The target is an IrrE N-terminal-like domain-containing protein from Pseudomonadota. Its binding site combines the first helix and the chain's opening residues with a later helix end and adjoining loop.

Target sequence: MTVKRIEMALHVQQLCAENGIMVTYQSLNDRVPRYYAQPASKLICIRPTKNTGYYVSALHELGHILGNRQSPTFSTLTRELHAWIWAKKNALVWTDTAERIMRSAMDSYGWQQRQKDIWERVTS

The binder is a nanobody, numbered sequentially along the chain like the target.

Starting sequence: QVQLVESGGGLVQPGGSLRLSCAASGSVSSINAMGWYRQAPGEQRESVASMLRTGVSVYADSVKGRFTISRDNAKNTVALQMNSLKPEDTAVYYCHALRFLRGGVEKYWGQGTQVTVSS

Here is the predicted structure of the unmutated complex.
């Protein structure tokens, strides 16, 4: 199924609206991307949903609010894994580009075989 | 399922205005977005404007400032006010509806209405 850029943008907006999540947008002119989530405030900062990469990154931030229940004992790695699992399960489409973005992010957090095995099993 | 019926197309001179309307029927309670696509001869169908039930709207760059989308959630209708029409706006305009699913999307199309902008 082909999913258009406009449909991805509408989907992000729909998820925010139905869950009471506030959205702020980082300027596309910024040299350093600043994606983040503030689960307690129900707020995300993302870029406008102009392509698949920005879409997947937006879903990942939503995953920190909608998928990760914010246990104070969760490591950063665990929180990131949960957010990406949520993103894949809720994406309108999960492309090779989405997978590469996720794996690059998890590599930077030092995920190990245990987390990779969990990913493969729960997102099959 | 969902049926979409468009109306309001026609012939208009450059600079003129038209208003398209679309009514949805059937399983309409879970429609998330309604909007308009268009297709000119020999081209691919392209998005024009879409609006969520919440009122959030997105427009193609080529129509911003000239076209206005509006939606009546109680009647499950969407309208497109097209002002300052240009010959390049000539196309068949299709009403479009989306239902977002977990892990997917369902898309519905109307039969289309012709808009012709010509002297």
């Amino acid at each position: 199924m082909t999913v258009k850029r406009i449909e991805m943008a509408l989907h992000v907006q729909q998820l925010c609206a139905e869950n009471g999540i506030m959205v702020t947008y980082q300027s596309l002119n910024d040299r350093v991307p600043r994606y983040y989530a503030q689960p307690a405030s129900k707020l995300i900062c993302i870029r406008p949903t102009k392509n698949t990469g920005y879409y997947v990154s937006a879903l990942h931030e939503l995953g920190h609010i909608l998928g990760n229940r914010q246990s104070p004992t969760f490591s950063t790695l665990t929180r990131e894994l949960h957010a990406w699992i949520w993103a894949k399960k809720n994406a309108l489409v999960w492309t090779d580009t989405a997978e590469r973005i996720m794996r690059s992010a998890m590599d930077s957090y030092g995920w190990q075989q245990r987390q990779k095995d969990i990913w493969e099993r729960v997102t099959s | 399922q969902v049926q979409l019926v468009e109306s309001g197309g026609g012939l208009v001179q450059p600079g003129g205005s038209l208003r398209l309307s679309c009514a949805a029927s059937g399983s309409v309670s879970s429609i998330n977005a309604m909007g308009w696509y268009r297709q000119a001869p020999g081209e691919q169908r392209e998005s024009v404007a879409s609006m969520l039930r919440t009122g959030v709207s997105v427009y193609a760059d080529s129509v911003k400032g000239r076209f206005t989308i509006s939606r009546d959630n109680a009647k499950n209708t969407v309208a497109l006010q097209m002002n300052s029409l240009k010959p390049e706006d000539t196309a068949v305009y299709y009403c479009h509806a989306l239902r977002f699913l977990r892990g997917g999307v369902e898309k519905y199309w109307g039969q289309g209405t012709q808009v012709t902008v010509s002297s």

Every structure and binding outcome here comes from computation rather than experiment. Each variant is built on the baseline, the best design so far, and compared with it.

Our model estimates that F100Y sharply diminishes binding. In CDR3, Phe100 nestles against the target's Leu10, His11, Gln14 and Leu92, whereas the tyrosine variant has no reliable placement. The added hydroxyl may be hard to accommodate in that partly greasy patch.

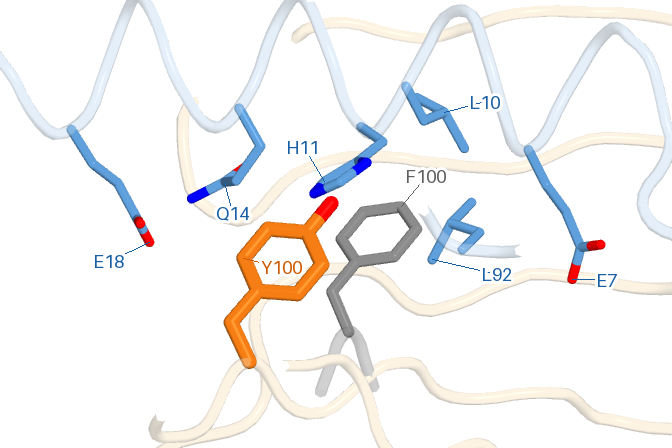
F100Y beside the target's Leu10, His11, Gln14 and Leu92, with the old side chain gray, the new one orange and target residues blue. Dashes in these pictures mark polar contacts in a single prediction; only those that persist from model to model count as bonds in the text.

With L98W, predicted binding deteriorates steeply. Leu98, also in CDR3, rests against the target's Glu7, and tryptophan leaves the complex uncertain. A compact aliphatic side chain probably fits here better than a rigid ring system.

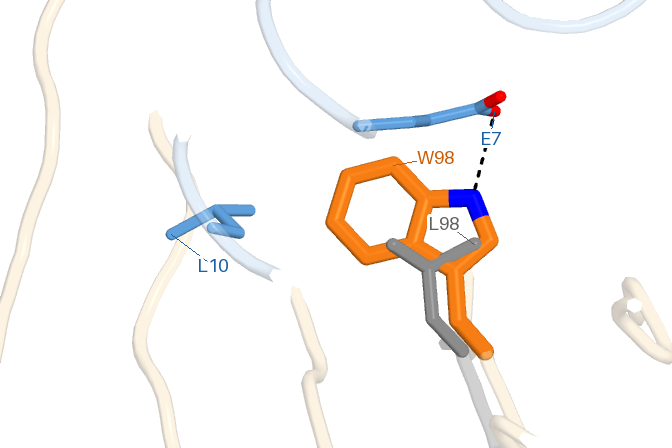
L98W with the target's Glu7 and Leu10.

T54W+V105A is predicted to weaken binding. Thr54 in CDR2 only grazes the target's Ala17, and Val105 in CDR3 brushes its Met1 and Leu92. The variant has no dependable pose, and these light contacts cannot tell us whether added bulk or lost bulk is responsible.

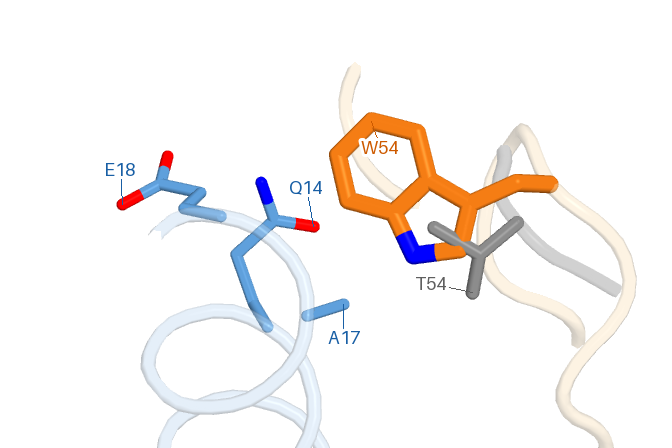
T54W near the target's Gln14, Ala17 and Glu18.

Binding after L52N is predicted to be much reduced. Leu52 in CDR2 lies across the target's Leu10, Gln13 and Gln14, and with asparagine no clear arrangement emerges. A polar amide is probably a poor substitute for leucine's hydrocarbon surface.

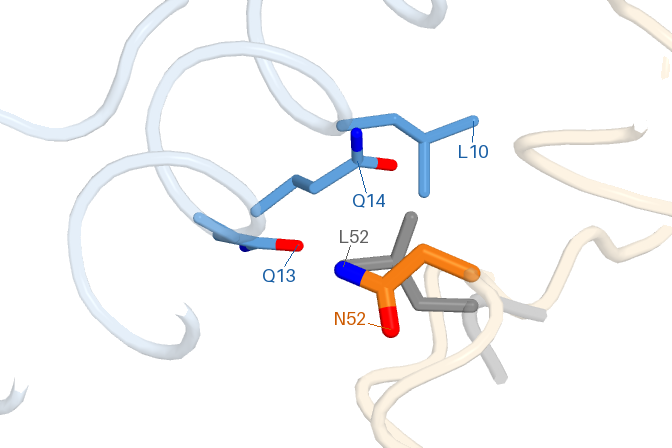
L52N with the target's Leu10, Gln13 and Gln14.

Versus the baseline, L98H is expected to bind far worse. Histidine could in principle hydrogen-bond to the target's Glu7, leucine's packing partner, but the model cannot place the variant securely. Two different rings now point to a preference for leucine's shape.

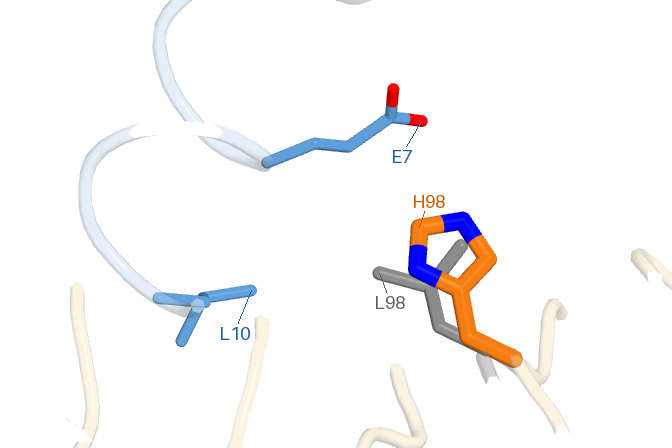
L98H laid onto the earlier design's pose, beside the target's Glu7 and Leu10.

Adding G104I should make binding much weaker. Gly104 in CDR3 sits at the fringe of the target's Ala91 and Leu92, and the isoleucine variant finds no convincing pose. Branching next to the backbone may restrict the loop, though the contacts leave this open.

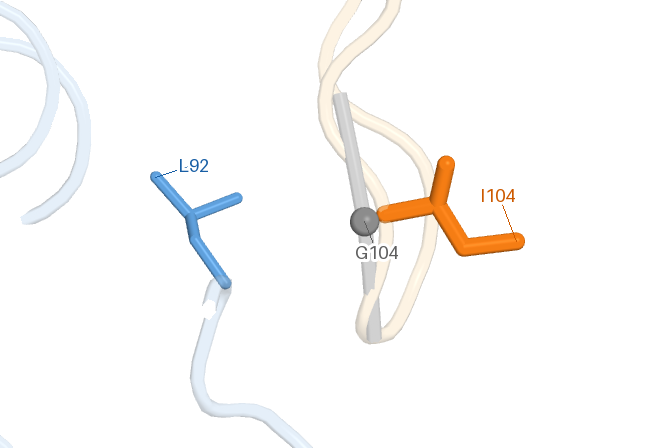
G104I next to the target's Leu92.

The model estimates that K107R boosts binding. Lys107 in CDR3 hydrogen-bonds to the backbone of the target's Thr2 and forms a salt bridge with its Glu7. Arginine keeps both, without lysine's packing against Glu7, and its broad guanidinium group may suit the two partners better.

Elsewhere, the binder's Asn32 gains a hydrogen bond to the target's Gln14 and the binder's Val105 settles against the target's Leu92, while framework Tyr37 loses its bond to the target's Glu7. K107R joins the baseline.

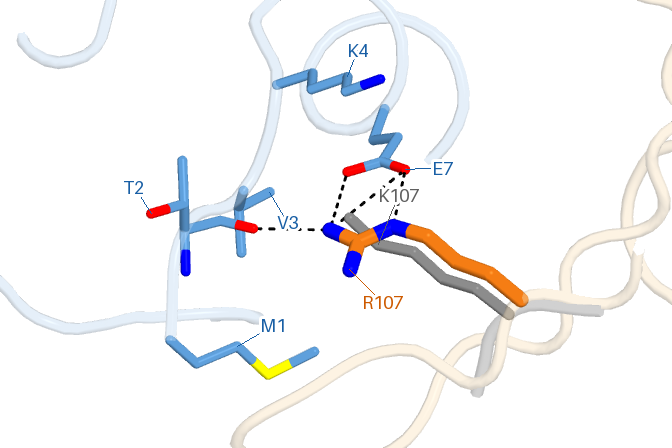
K107R with the target's Thr2, Lys4 and Glu7.

With G103R+V105H, modelled binding falls far below the baseline. In CDR3, Gly103 makes a backbone hydrogen bond with the target's Ala91, whereas arginine merely skims the target's Lys89. His105 trades valine's packing on the target's Met1 and Leu92 for glancing contacts. The binder also loses the bonds from its Asn32 to Gln14 and its Gly104 to Leu92. The loop seems to sit less snugly, but neither edit can be blamed alone.

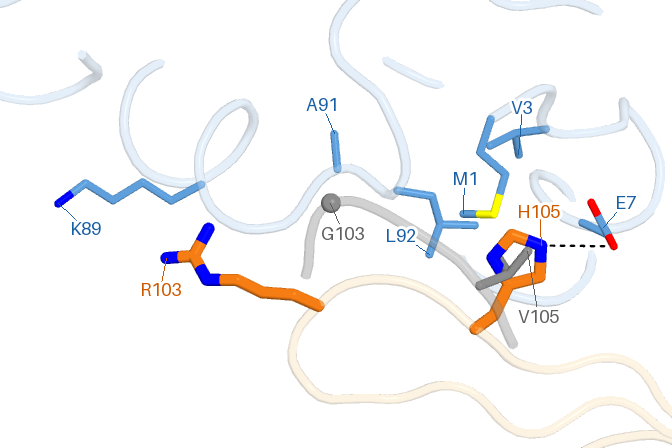
G103R+V105H with the target's Met1, Lys89, Ala91 and Leu92.

S50G+L52F+G103P+G104A is predicted to weaken binding greatly. In CDR2, Ser50 and Leu52 both lean on the target's Leu10, while the two CDR3 glycines bond to the backbone of its Ala91 and Leu92. The variant cannot be positioned reliably. Proline stiffens a loop and lacks a backbone NH, but it is only one of four suspects.

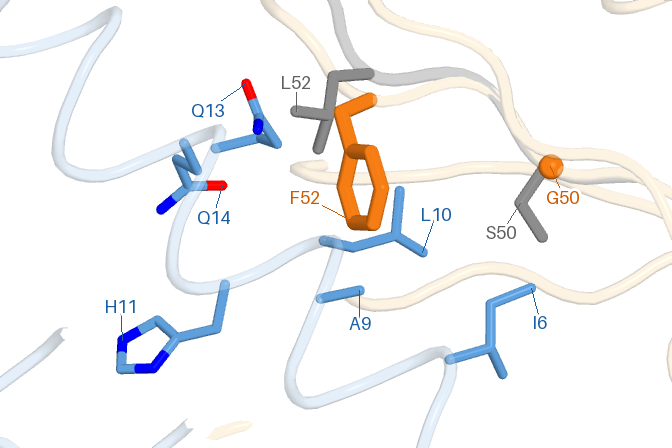
S50G and L52F laid onto the earlier design's pose, near the target's Leu10, Gln13 and Gln14.

Predicted binding after N32G+V56N+F100W+R102K is heavily reduced. The edits remove the CDR1 side chain bonded to the target's Gln14, make a CDR2 contact with its Gln13 polar, and enlarge the ring against its Leu10 and Leu92. Arg102, on the CDR3 periphery, keeps its charge as lysine. No trustworthy pose remains to separate these effects.

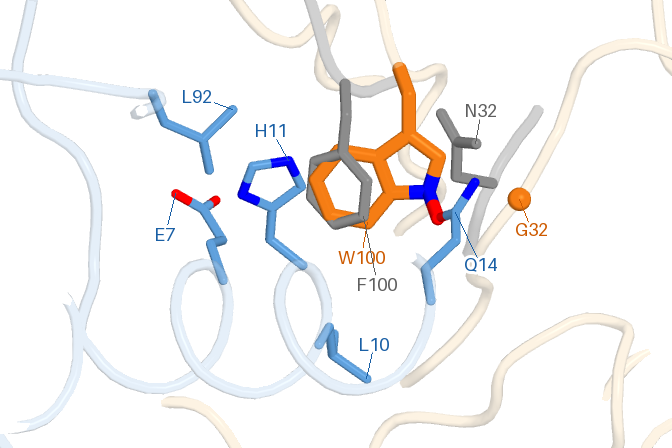
N32G and F100W with the target's Leu10, His11, Gln14 and Leu92.

Versus the baseline, L101Y+G103L+V105T+R107G is modelled to bind far worse, with an unresolved pose. In CDR3, Leu101 lightly meets the target's Leu92, Gly103 bonds to its Ala91, and Val105 covers its Met1 and Leu92. Glycine at 107 cannot supply arginine's links to the target's Thr2 and Glu7, a plausible cost, although any of the edits could contribute.

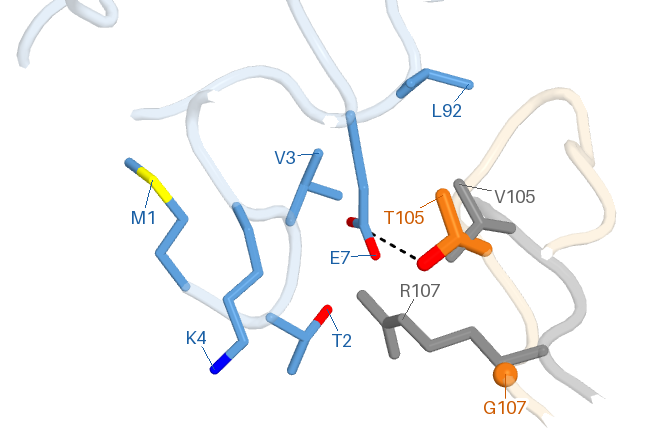
V105T and R107G with the target's Met1, Thr2, Glu7 and Leu92.

Adding R102N should make little difference to binding. Arg102 only brushes the target's Lys89, Asn90 and Ala91, and asparagine just reaches Lys89. The positive charge appears dispensable here, and the baseline keeps arginine.

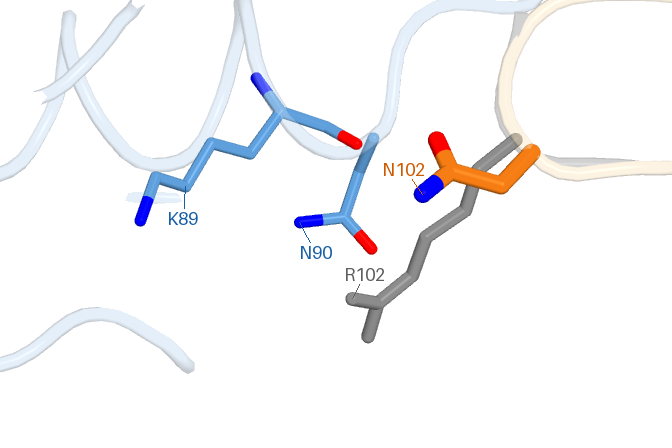
R102N near the target's Lys89 and Asn90.

The model estimates that F100Y, now alongside Arg107, again diminishes binding sharply. Phenylalanine's fit against the target's Leu10, His11, Gln14 and Leu92 gives way to an uncertain complex. The hydroxyl seems unwelcome in both backgrounds.

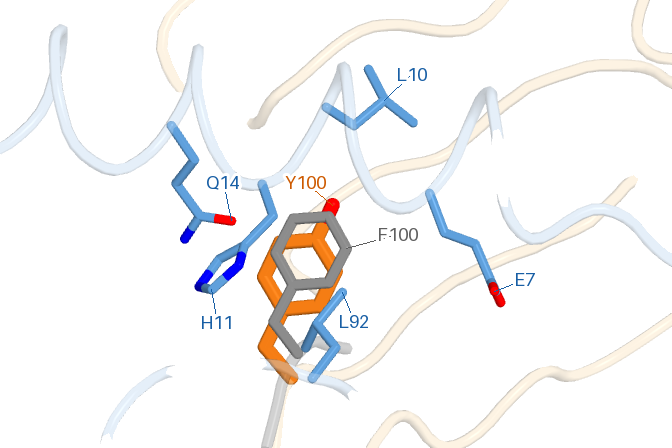
F100Y among the target's Leu10, His11, Gln14 and Leu92.

With L52F alone, predicted binding deteriorates severely. Phenylalanine is hydrophobic too, yet yields no credible pose where leucine spans the target's Leu10, Gln13 and Gln14. Taken with L52N, this suggests the position needs the right shape as well as a nonpolar surface.

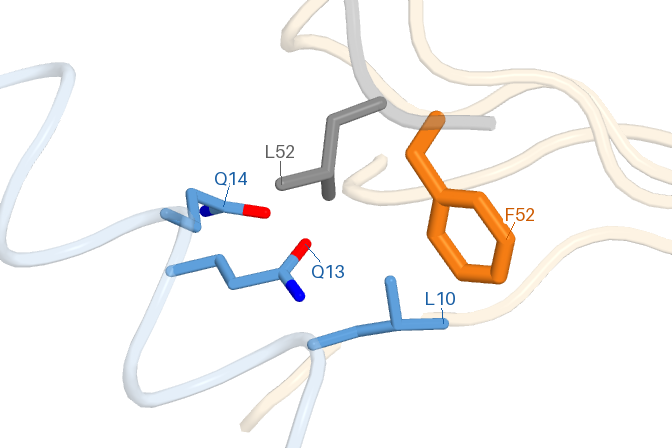
L52F against the target's Leu10, Gln13 and Gln14.

G103N+G104H is predicted to strengthen binding. The glycines' backbone bonds to the target's Ala91 and Leu92 disappear. Instead, Asn103 rests against the target's Asn90, and His104 grazes its Leu92. The binder's Asn32 also loses its bond to the target's Gln14, and its Thr54 eases off the target's Ala17. These contacts do not explain the gain, but they show that neither glycine is indispensable. Both edits enter the baseline.

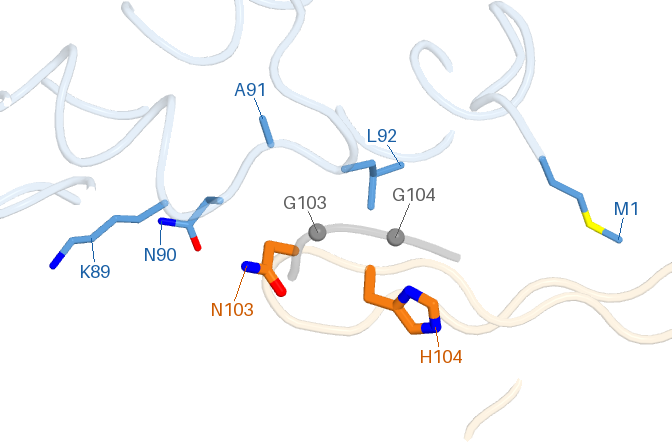
G103N+G104H with the target's Asn90, Ala91 and Leu92.

Binding after L98P+R102E is expected to drop steeply, and the pose is indeterminate. Proline replaces the leucine against the target's Glu7 and may distort the start of CDR3. Glutamate reverses a charge at the edge of the target's His11, Lys89 and Asn90. Earlier results make position 98 the likelier culprit, though neither edit is tested alone.

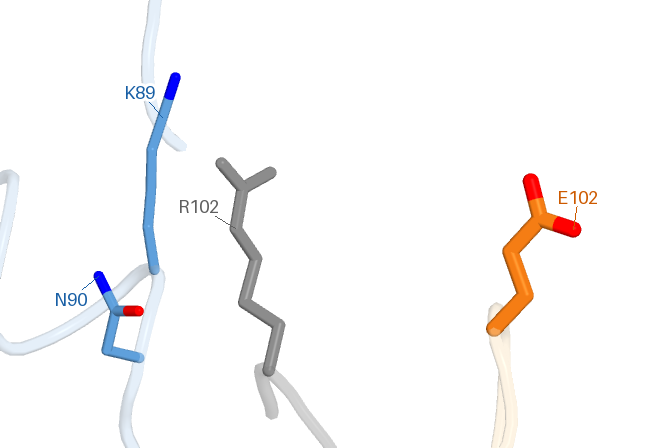
R102E laid onto the earlier design's pose, near the target's Lys89 and Asn90.

Versus the baseline, V28I+R107K is predicted to bind worse. Position 28 in CDR1 makes no lasting target contact with either side chain. Lys107 retains the links to the target's Thr2 and Glu7 and adds packing against Glu7, so the contacts do not account for the loss. It agrees with the earlier preference for arginine, although V28I could contribute.

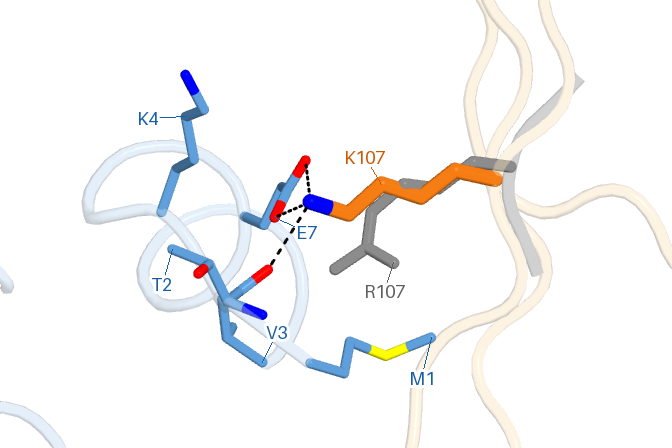
R107K with the target's Thr2, Lys4 and Glu7.

Adding T54V+S57T+N103R+H104G should make binding tighter. In CDR2, Val54 sits against the target's Ala17, a nonpolar match that threonine only grazed, while position 57 still has no lasting contact. Arg103 exchanges asparagine's packing on the target's Asn90 for hydrogen bonds to the backbone of its Lys88 and Ala91. The restored Gly104 again pairs with the backbone of the target's Leu92.

Meanwhile, the binder's Val58 loses contact with the target's Ile6, and its Arg107 comes close to the target's like-charged Lys4. No edit earns the credit alone, and all four are kept. Arg103 fared badly alongside His105, so its value probably depends on its neighbors.

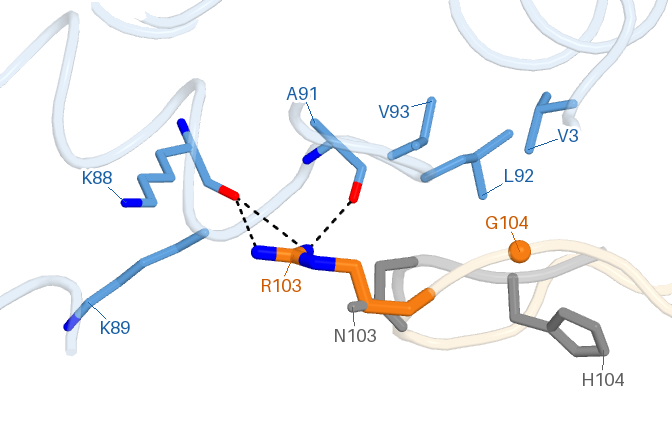
N103R and H104G, with the old binder laid onto the new pose, near the target's Lys88, Ala91 and Leu92.

This variant is the best overall, with a confidently modelled interface and far better predicted binding than the start. Its net edits are T54V+S57T+G103R+K107R.

Final sequence: QVQLVESGGGLVQPGGSLRLSCAASGSVSSINAMGWYRQAPGEQRESVASMLRVGVTVYADSVKGRFTISRDNAKNTVALQMNSLKPEDTAVYYCHALRFLRRGVERYWGQGTQVTVSS

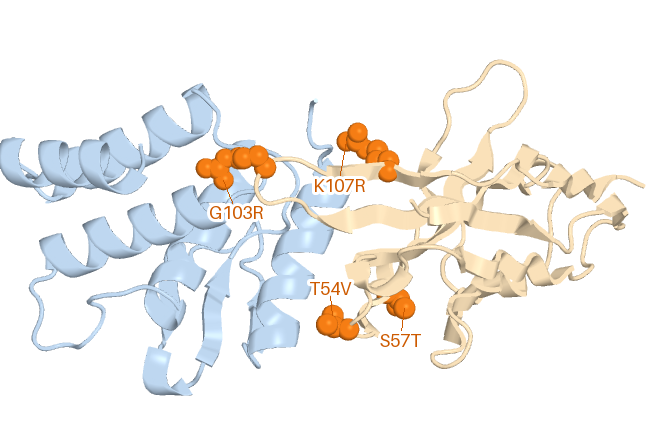
The final complex, with the target pale blue, the binder pale orange and side chains that differ from the start as orange spheres.

Against this target, the predictions favor closely fitted nonpolar side chains along the first helix: the binder's Leu52 across Leu10, Gln13 and Gln14, its Leu98 against Glu7, and its Phe100 reaching from Leu10 and His11 to Leu92. The binder's Ser50, Val54, Val56 and Val58 extend that surface, and its Asn32 bonds to the target's Gln14, though none is tested singly.

At the edges, they favor arginine at binder position 107, bridging the target's Thr2 backbone and Glu7, and a CDR3 that meets the target's later loop. Arg103 with Gly104 does this best among the variants tried, while binder position 102 accepts asparagine as readily as arginine. The binder changes to avoid are rings at 98, asparagine or phenylalanine at 52, tyrosine at 100 and isoleucine at 104.